Shaping a nanobody against 4a-hydroxytetrahydrobiopterin dehydratase

The starting design is a 118-residue nanobody, modelled against a largely helical surface of 4a-hydroxytetrahydrobiopterin dehydratase from a Flavobacteriaceae bacterium.

Target sequence: MTLYTSNTYAIALEEAAEHWHWLNGALNAEFLFLDFKEAFAFMQQVANLAENHQHHPDWQNIYNKVQIRLHTHDQKAVTDLDIELAKSISALYEKLISAKI

Starting binder: EVQLVESGGGLVQAGGSLRLSCAASGSISTYLASRWYRQAPGKQRELVASISDTGIIYYVDSVKGRFTISRDNAENTLYLQMNSLKPEDTAVYYCWDRRYGRGVYIYWGQGTQVTVSS

The predicted pose of the binder on its target:
């Protein structure tokens, strides 16, 4: 299991790096939507991804915003599990915003 | 609504440089991310580089070390500095913006031609 740093996480994320930033030892993203219903629908789909990955975010929703924090608790670090889930979440978001145009 | 206009394309010999610009005009909306895409004849449009509102940058492998993406937020203008150009960089280059207003919207420029002769 690879551990990542503030200097290595973005390279590992590749094109998904656009959505994520390093803060306090974790990957952080903020996803914006038109309204609460769209934000919550996104969260439901992220929940399915988290179950498939067997890795779950620390997250919150404020109206049209979904804020997601990823880290691996038992490693006290960002690992491949966080990178893989972050990529999946980013791919989901890209699919959703592309379908609206 | 936002309009994106690319400029700076042209014909250049291999090894040369070009600087592309993409000016955004229209409504005032919150910038989230910008990208450059390119489409060579007979090929699919492909991502070249991206820059987020927090300054995170990504390049595809084929342009790393040769291309530099940057943005002037005050002028709402995206740039692509292309150095050490190769014939395989020949394509129509498109700018792309993701912005937030009443929801999230994607905007495309109309493209600018870059031709690299050997």
């Amino acid at each position: 299991m690879t551990l990542y740093t503030s200097n290595t996480y973005a390279i590992a994320l590749e094109e998904a790096a656009e959505h994520w930033h390093w803060l306090n030892g974790a990957l952080n993203a903020e996803f914006l939507f038109l309204d609460f219903k769209e934000a919550f629908a996104f969260m439901q789909q992220v929940a399915n991804l988290a179950e498939n990955h067997q890795h779950h975010p620390d997250w919150q929703n404020i109206y049209n915003k979904v804020q997601i924090r990823l880290h691996t608790h038992d490693q006290k670090a960002v690992t491949d599990l966080d990178i893989e889930l972050a990529k999946s979440i980013s791919a989901l978001y890209e699919k959703l915003i592309s379908a609206k145009i | 609504e936002v309009q994106l206009v690319e400029s700076g394309g042209g014909l250049v010999q291999a090894g040369g440089s070009l600087r592309l610009s993409c000016a955004a005009s229209g409504s005032i909306s919150t910038y989230l991310a910008s990208r450059w895409y390119r489409q060579a004849p007979g090929k699919q449009r492909e991502l070249v580089a991206s820059i987020s509102d927090t300054g995170i940058i990504y390049y595809v492998d084929s342009v790393k070390g040769r291309f530099t993406i940057s943005r002037d937020n005050a002028e709402n203008t995206l740039y692509l500095q292309m150095n050490s150009l190769k014939p395989e960089d020949t394509a129509v280059y498109y700018c792309w913006d993701r912005r937030y207003g009443r929801g999230v919207y994607i905007y495309w420029g109309q493209g600018t031609q870059v031709t690299v002769s050997s």

Residues are numbered sequentially along each chain, not by an antibody scheme. All structures and outcomes here are computed predictions, and none has been tested experimentally.

All three binding loops meet the target. In CDR1, binder L32 touches the target's own L32, binder A33 lies against target E18, and binder R35 forms salt bridges with target E18 and E94. In CDR2, S52 meets target E18, I56 meets target A17, and Y58 rests on target E14 and E15. In CDR3, R98 also pairs with target E18 and E94 while touching target Y93 and I97. Binder Y100 and V104 lean on target L32, Y100 hydrogen bonds to target N64, and binder I106 touches target I97.

Each step alters the current lead, the best design so far, and is compared with it.

Step 1. Q: I to L at position 56 with I to V at position 106: keep or toss, binding-wise? A: Toss; predicted binding worsens sharply. The isoleucines touch target A17 and I97, respectively, whereas the variant cannot be placed reliably on the target. Both changes are chemically mild, and this step cannot separate their effects.

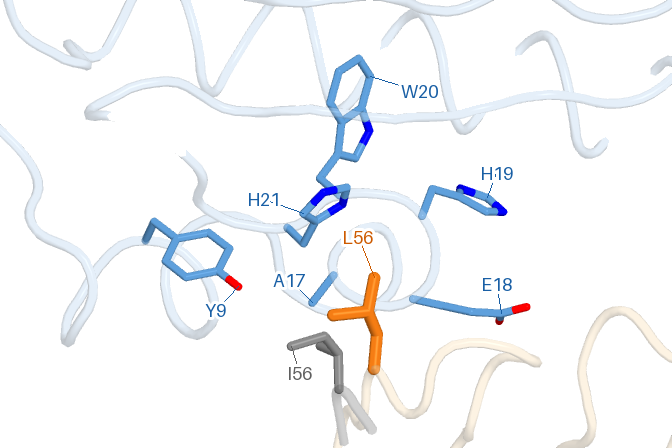
I to L at position 56 near target A17 and H21, with the old side chain gray, the new one orange and target residues blue. Dashes in these pictures mark polar contacts in a single prediction; only those that persist from model to model count as bonds in the text.

Step 2. Q: If Y to D at position 100 goes into the binder, is the complex more or less stable? A: Much less stable, by prediction. Aspartate still touches target L32 but lacks tyrosine's hydrogen bond to target N64, and binder R98 loses its contacts with target Y93 and E94. A short, charged side chain is probably a poor partner for the nonpolar leucine.

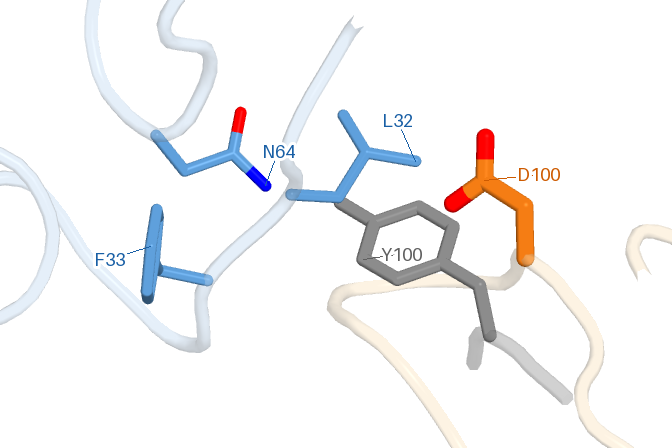
Y to D at position 100, with target L32, F33 and N64.

Step 3. Q: How does I to V at position 56 compare with the current lead in affinity? A: It is predicted to outperform the lead, and V56 is carried forward. Both side chains rest on target A17, so the contacts do not explain the gain. Valine keeps isoleucine's branching with one carbon fewer and may fit more easily against the helix.

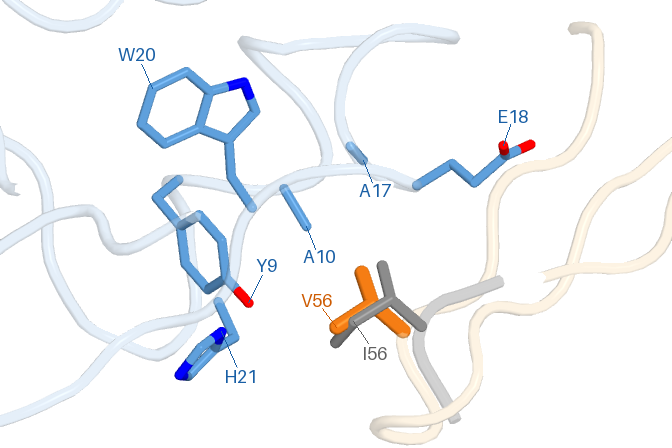
I to V at position 56, with target A17, E18, W20 and H21.

Step 4. Q: Judge S to G at position 52: does binding drop? A: Yes, predicted binding drops. Serine sits against target E18, while glycine hardly reaches it. Removing the side chain may leave a small gap or make CDR2 more flexible.

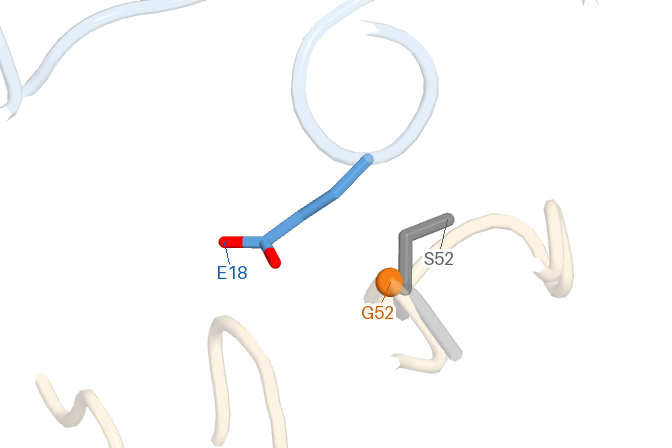
S to G at position 52, beside target E18.

Step 5. Q: Is V to D at position 104 worth pursuing for binding? A: No, it is predicted to bind far worse. In the current lead, valine touches target L32 and I97. Aspartate finds no lasting partner, although binder R98 gains a hydrogen bond to target Y93. A carboxylate is costly to remove from water, which probably keeps it off this nonpolar patch.

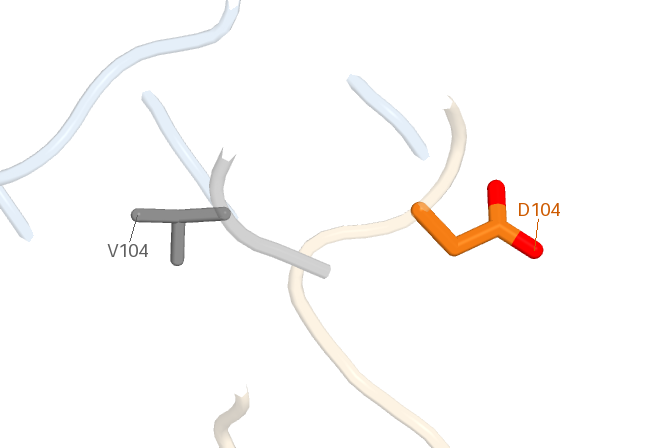
V to D at position 104, with the old binder laid onto the new pose.

Step 6. Q: Is binding lost with Y to F at position 100 and V to Y at position 104? A: No, predicted binding improves, and both changes join the lead. F100 gives up the hydrogen bond to target N64 but spreads across target L32, F33 and L34. Y104 touches target F33, L34, I97 and K100, and hydrogen bonds to target E38 and the L34 backbone. Binder R98 and I106 let go of target Y93 and I97, respectively. Broader aromatic coverage plausibly outweighs these losses, though neither change can take the credit alone.

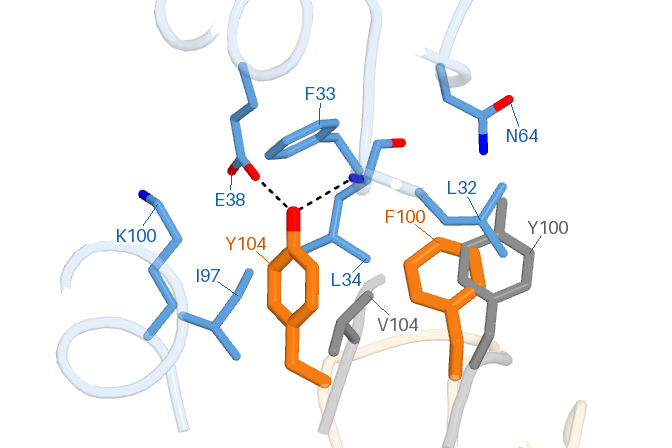
Y to F at position 100 and V to Y at position 104, with target L32, F33, L34, E38 and I97.

Step 7. Q: Y to P at position 104: keep or toss? A: Toss; computed binding is far weaker. Of tyrosine's contacts, proline keeps only target F33. Binder R98 loses its salt bridge to target E94 and binder F100 leaves target L34, although binder R98 and I106 regain target Y93 and I97. Proline lacks tyrosine's reach, and its constrained backbone may also reshape CDR3.

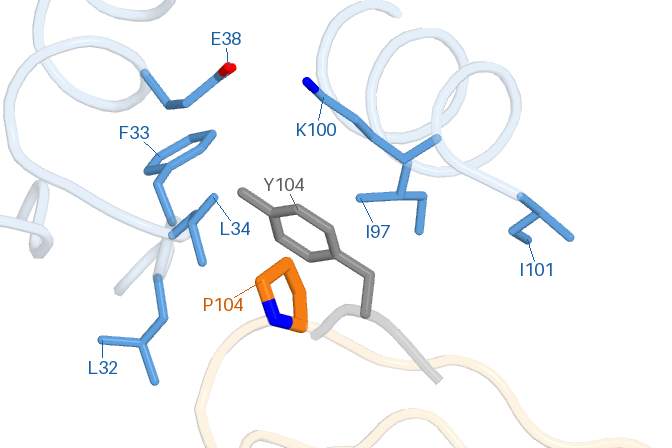
Y to P at position 104, with target F33, L34, E38 and I97.

Step 8. Q: With T to N at position 54 and Y to V at position 104, is the complex more or less stable? A: About equally stable in the prediction, so the lead keeps T54 and Y104. In CDR2, asparagine touches target H21 just as threonine does. Valine keeps only target I97, while binder F100 loses target L34 and binder R98 regains target Y93. Tyrosine's extra contacts may therefore be dispensable, unless asparagine is offsetting their loss.

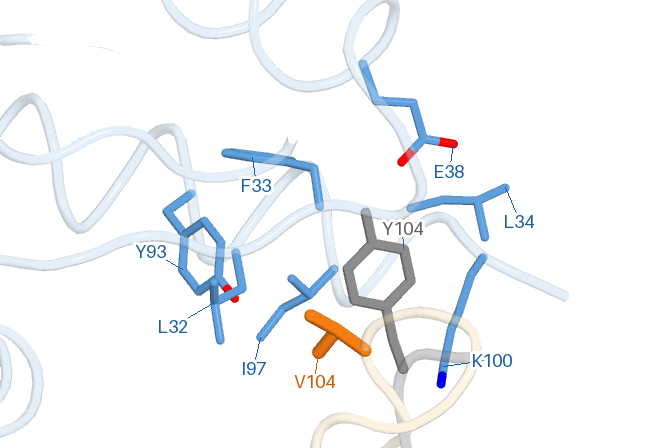
Y to V at position 104, with target F33, L34, E38 and I97.

Step 9. Q: How does A to L at position 33 with R to L at position 35 compare with the current lead in affinity? A: It is predicted to fall far short. In the lead, binder A33 touches target E18 and binder R35 pairs with target E18 and E94; the variant has no dependable placement. Crowding at position 33, lost charge at position 35, or both could be responsible.

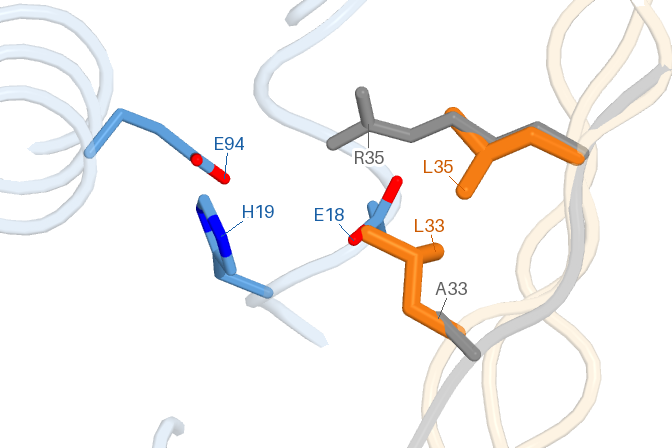
A to L at position 33 and R to L at position 35, overlaid on the earlier pose near target E18 and E94.

Step 10. Q: Judge Y to H at position 58 with G to E at position 103: does binding drop? A: Yes, modelled binding drops steeply. Binder Y58 rests on target E14 and E15, and G103 in CDR3 only grazes target L34. With both changed, the binder's position becomes uncertain, and this step alone cannot assign the blame.

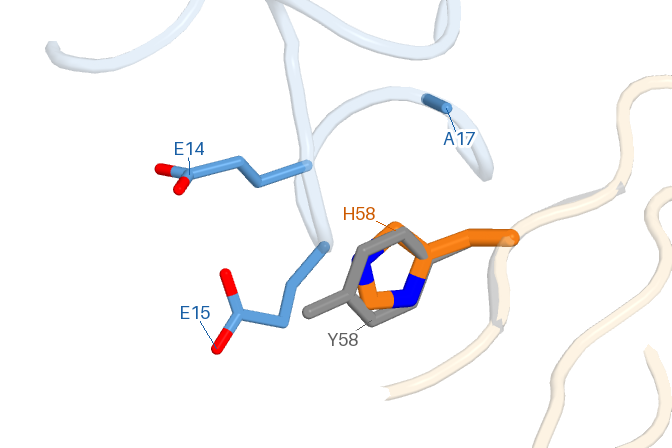
Y to H at position 58, with the variant laid onto the earlier pose near target E14, E15 and A17.

Step 11. Q: Is Y to H at position 58 alone worth pursuing? A: No, it is expected to bind far worse. Again no reliable arrangement emerges, so this change is damaging by itself, and the effect of glutamate at binder position 103 remains unknown. Histidine's smaller, more polar ring probably covers target E14 and E15 less well than tyrosine's.

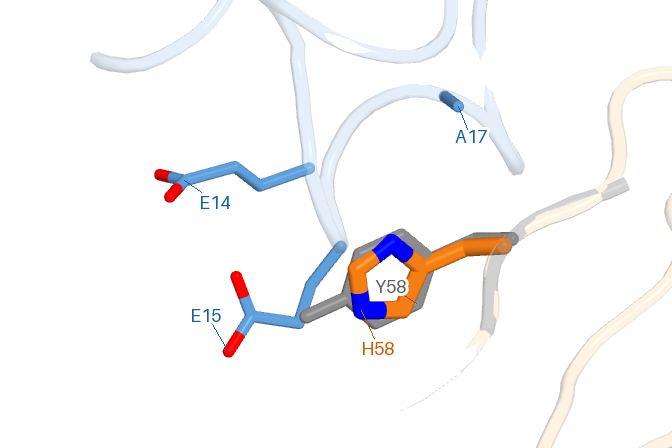
Y to H at position 58 alone, overlaid on the earlier pose with target E14, E15 and A17.

Step 12. Q: Is binding lost with R to A at position 98? A: Yes, predicted binding declines greatly. Arginine forms salt bridges with target E18 and E94, which alanine cannot do, and the variant has no convincing fit. Binder R35 alone seems insufficient for this acidic pair.

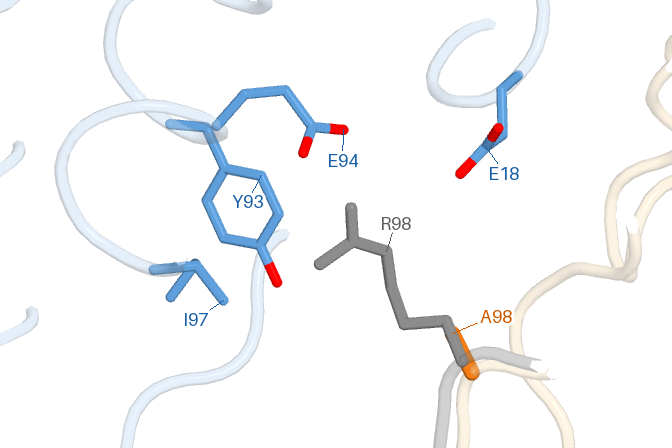
R to A at position 98, overlaid on the earlier pose with target E18, Y93, E94 and I97.

Step 13. Q: Y to R at position 104: keep or toss? A: Toss; predicted binding is much worse. Arginine exchanges all of tyrosine's partners for target I101. Binder Y105 picks up a hydrogen bond to the target L34 backbone, but binder I106 loses target I101, and binder R98 trades its salt bridge with target E94 for contact with target Y93 and I97. Together with step 5, this suggests that neither charge suits the position.

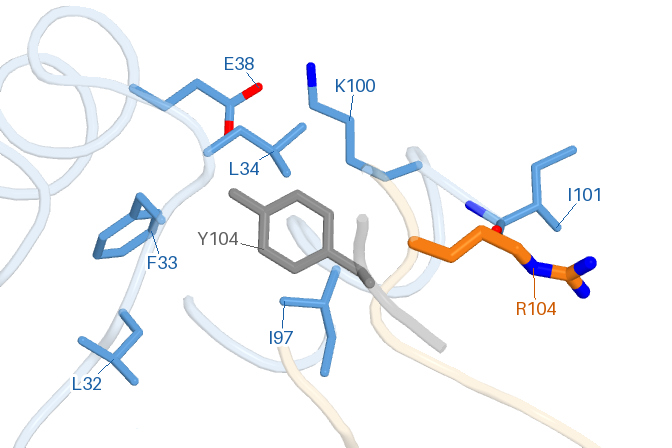
Y to R at position 104, with target L34, E38, K100 and I101.

Step 14. Q: If I to E at position 106 goes in, is the complex more or less stable? A: Far less stable, as computed. Isoleucine lies against target I101 in the current lead, while the variant cannot be positioned with confidence. Putting a charge against that hydrophobic side chain is a likely cause.

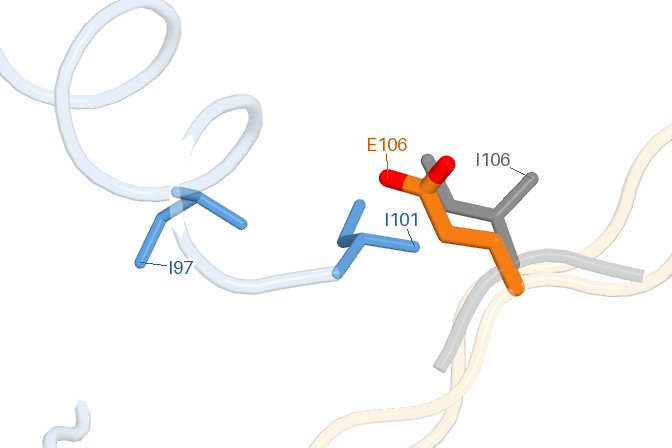
I to E at position 106, overlaid on the earlier pose with target I97 and I101.

Step 15. Q: How does G to Q at position 101 compare with the current lead in affinity? A: Its predicted affinity falls far short. Glycine only brushes target L34, and glutamine makes no consistent contact. However, binder F100 and Y104 both lose target L34, and Y104 moves its backbone hydrogen bond to target L32. Glycine may permit a CDR3 shape that positions its neighbours.

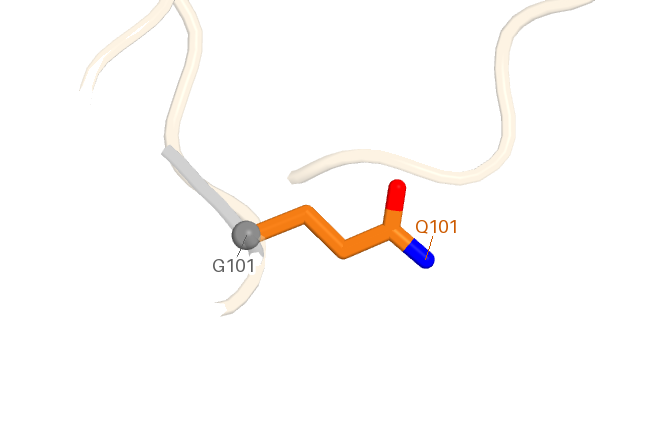
G to Q at position 101 of the binder.

Step 16. Q: Judge T to H at position 54: does binding drop? A: No, predicted binding climbs, and H54 enters the lead. Both residues touch target H21, so no new partner explains the gain. A ring may offer that histidine a broader surface than threonine does.

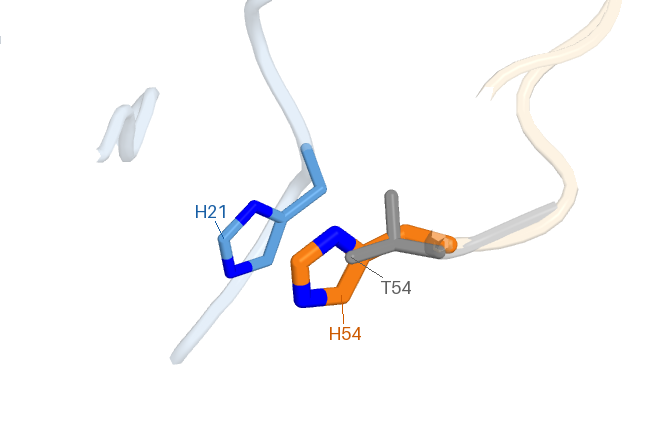
T to H at position 54, beside target H21.

Step 17. Q: Is S to K at position 52 with V to Q at position 56 worth pursuing? A: No, it is predicted to bind much worse. In the lead, serine meets target E18 and valine meets target A17 and H21; the variant has no trustworthy placement. Although lysine could in principle pair with glutamate, either longer side chain may crowd this surface. Their effects are not separated.

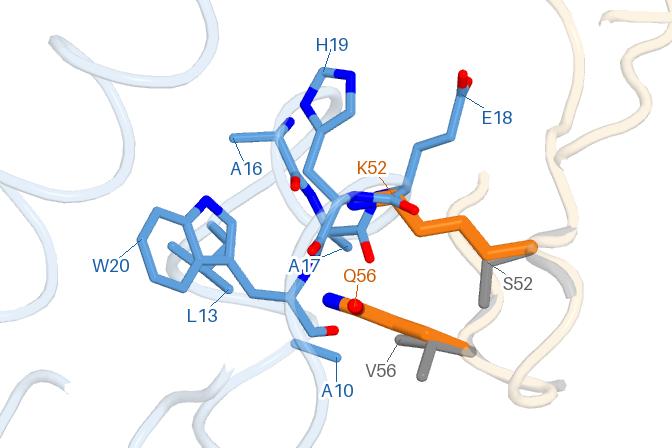
S to K at position 52 and V to Q at position 56, overlaid on the earlier pose near target A17 and E18.

Step 18. Q: Is binding lost with R to L at position 35 alone? A: Yes, predicted binding declines severely. Leucine cannot replace arginine's salt bridges to target E18 and E94, and no well-defined complex emerges. This change is enough to give a loss like that in step 9, leaving the effect of leucine at binder position 33 unresolved.

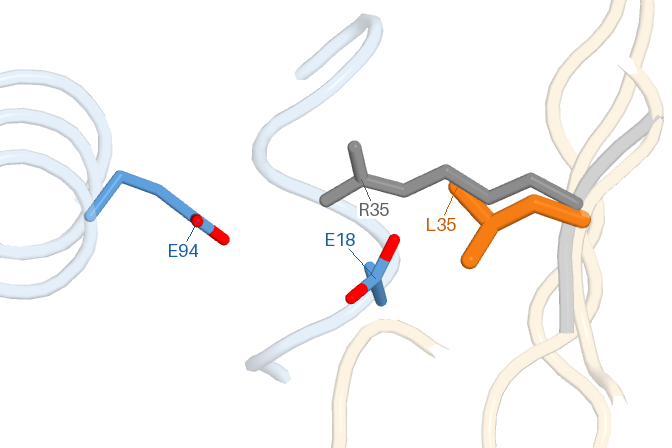
R to L at position 35, overlaid on the earlier pose with target E18 and E94.

The best design overall is the lead from step 16: EVQLVESGGGLVQAGGSLRLSCAASGSISTYLASRWYRQAPGKQRELVASISDHGVIYYVDSVKGRFTISRDNAENTLYLQMNSLKPEDTAVYYCWDRRFGRGYYIYWGQGTQVTVSS

It carries T to H at position 54, I to V at position 56, Y to F at position 100 and V to Y at position 104. It is predicted to bind far better than the starting design, and its interface is modelled with confidence.

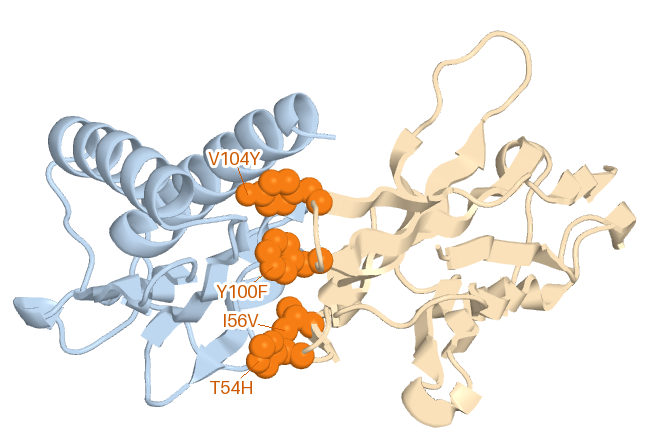
The final complex, with the target pale blue, the binder pale orange and side chains that differ from the start as orange spheres.

Against this target, the predictions favor arginines at binder positions 35 and 98, facing the acidic pair of target E18 and E94. Replacing either with a nonpolar residue is very costly. Small binder residues, A33 and S52, also flank target E18, and serine does better than glycine at position 52.

Along the target stretch from E14 to H21, they favor tyrosine over histidine at binder position 58, a compact valine at 56 and histidine at 54. Binder framework residue L47 also touches target E15, though no step tests it.

In CDR3, they favor uncharged, largely hydrophobic side chains: F100 over target L32, F33 and L34, Y104 between that loop and target I97, and I106 against target I101. Valine also serves at position 104, at least alongside binder N54, and position 101 is best left as glycine. The changes to avoid here are negative charge at binder positions 100 and 106, and proline or either charge at 104.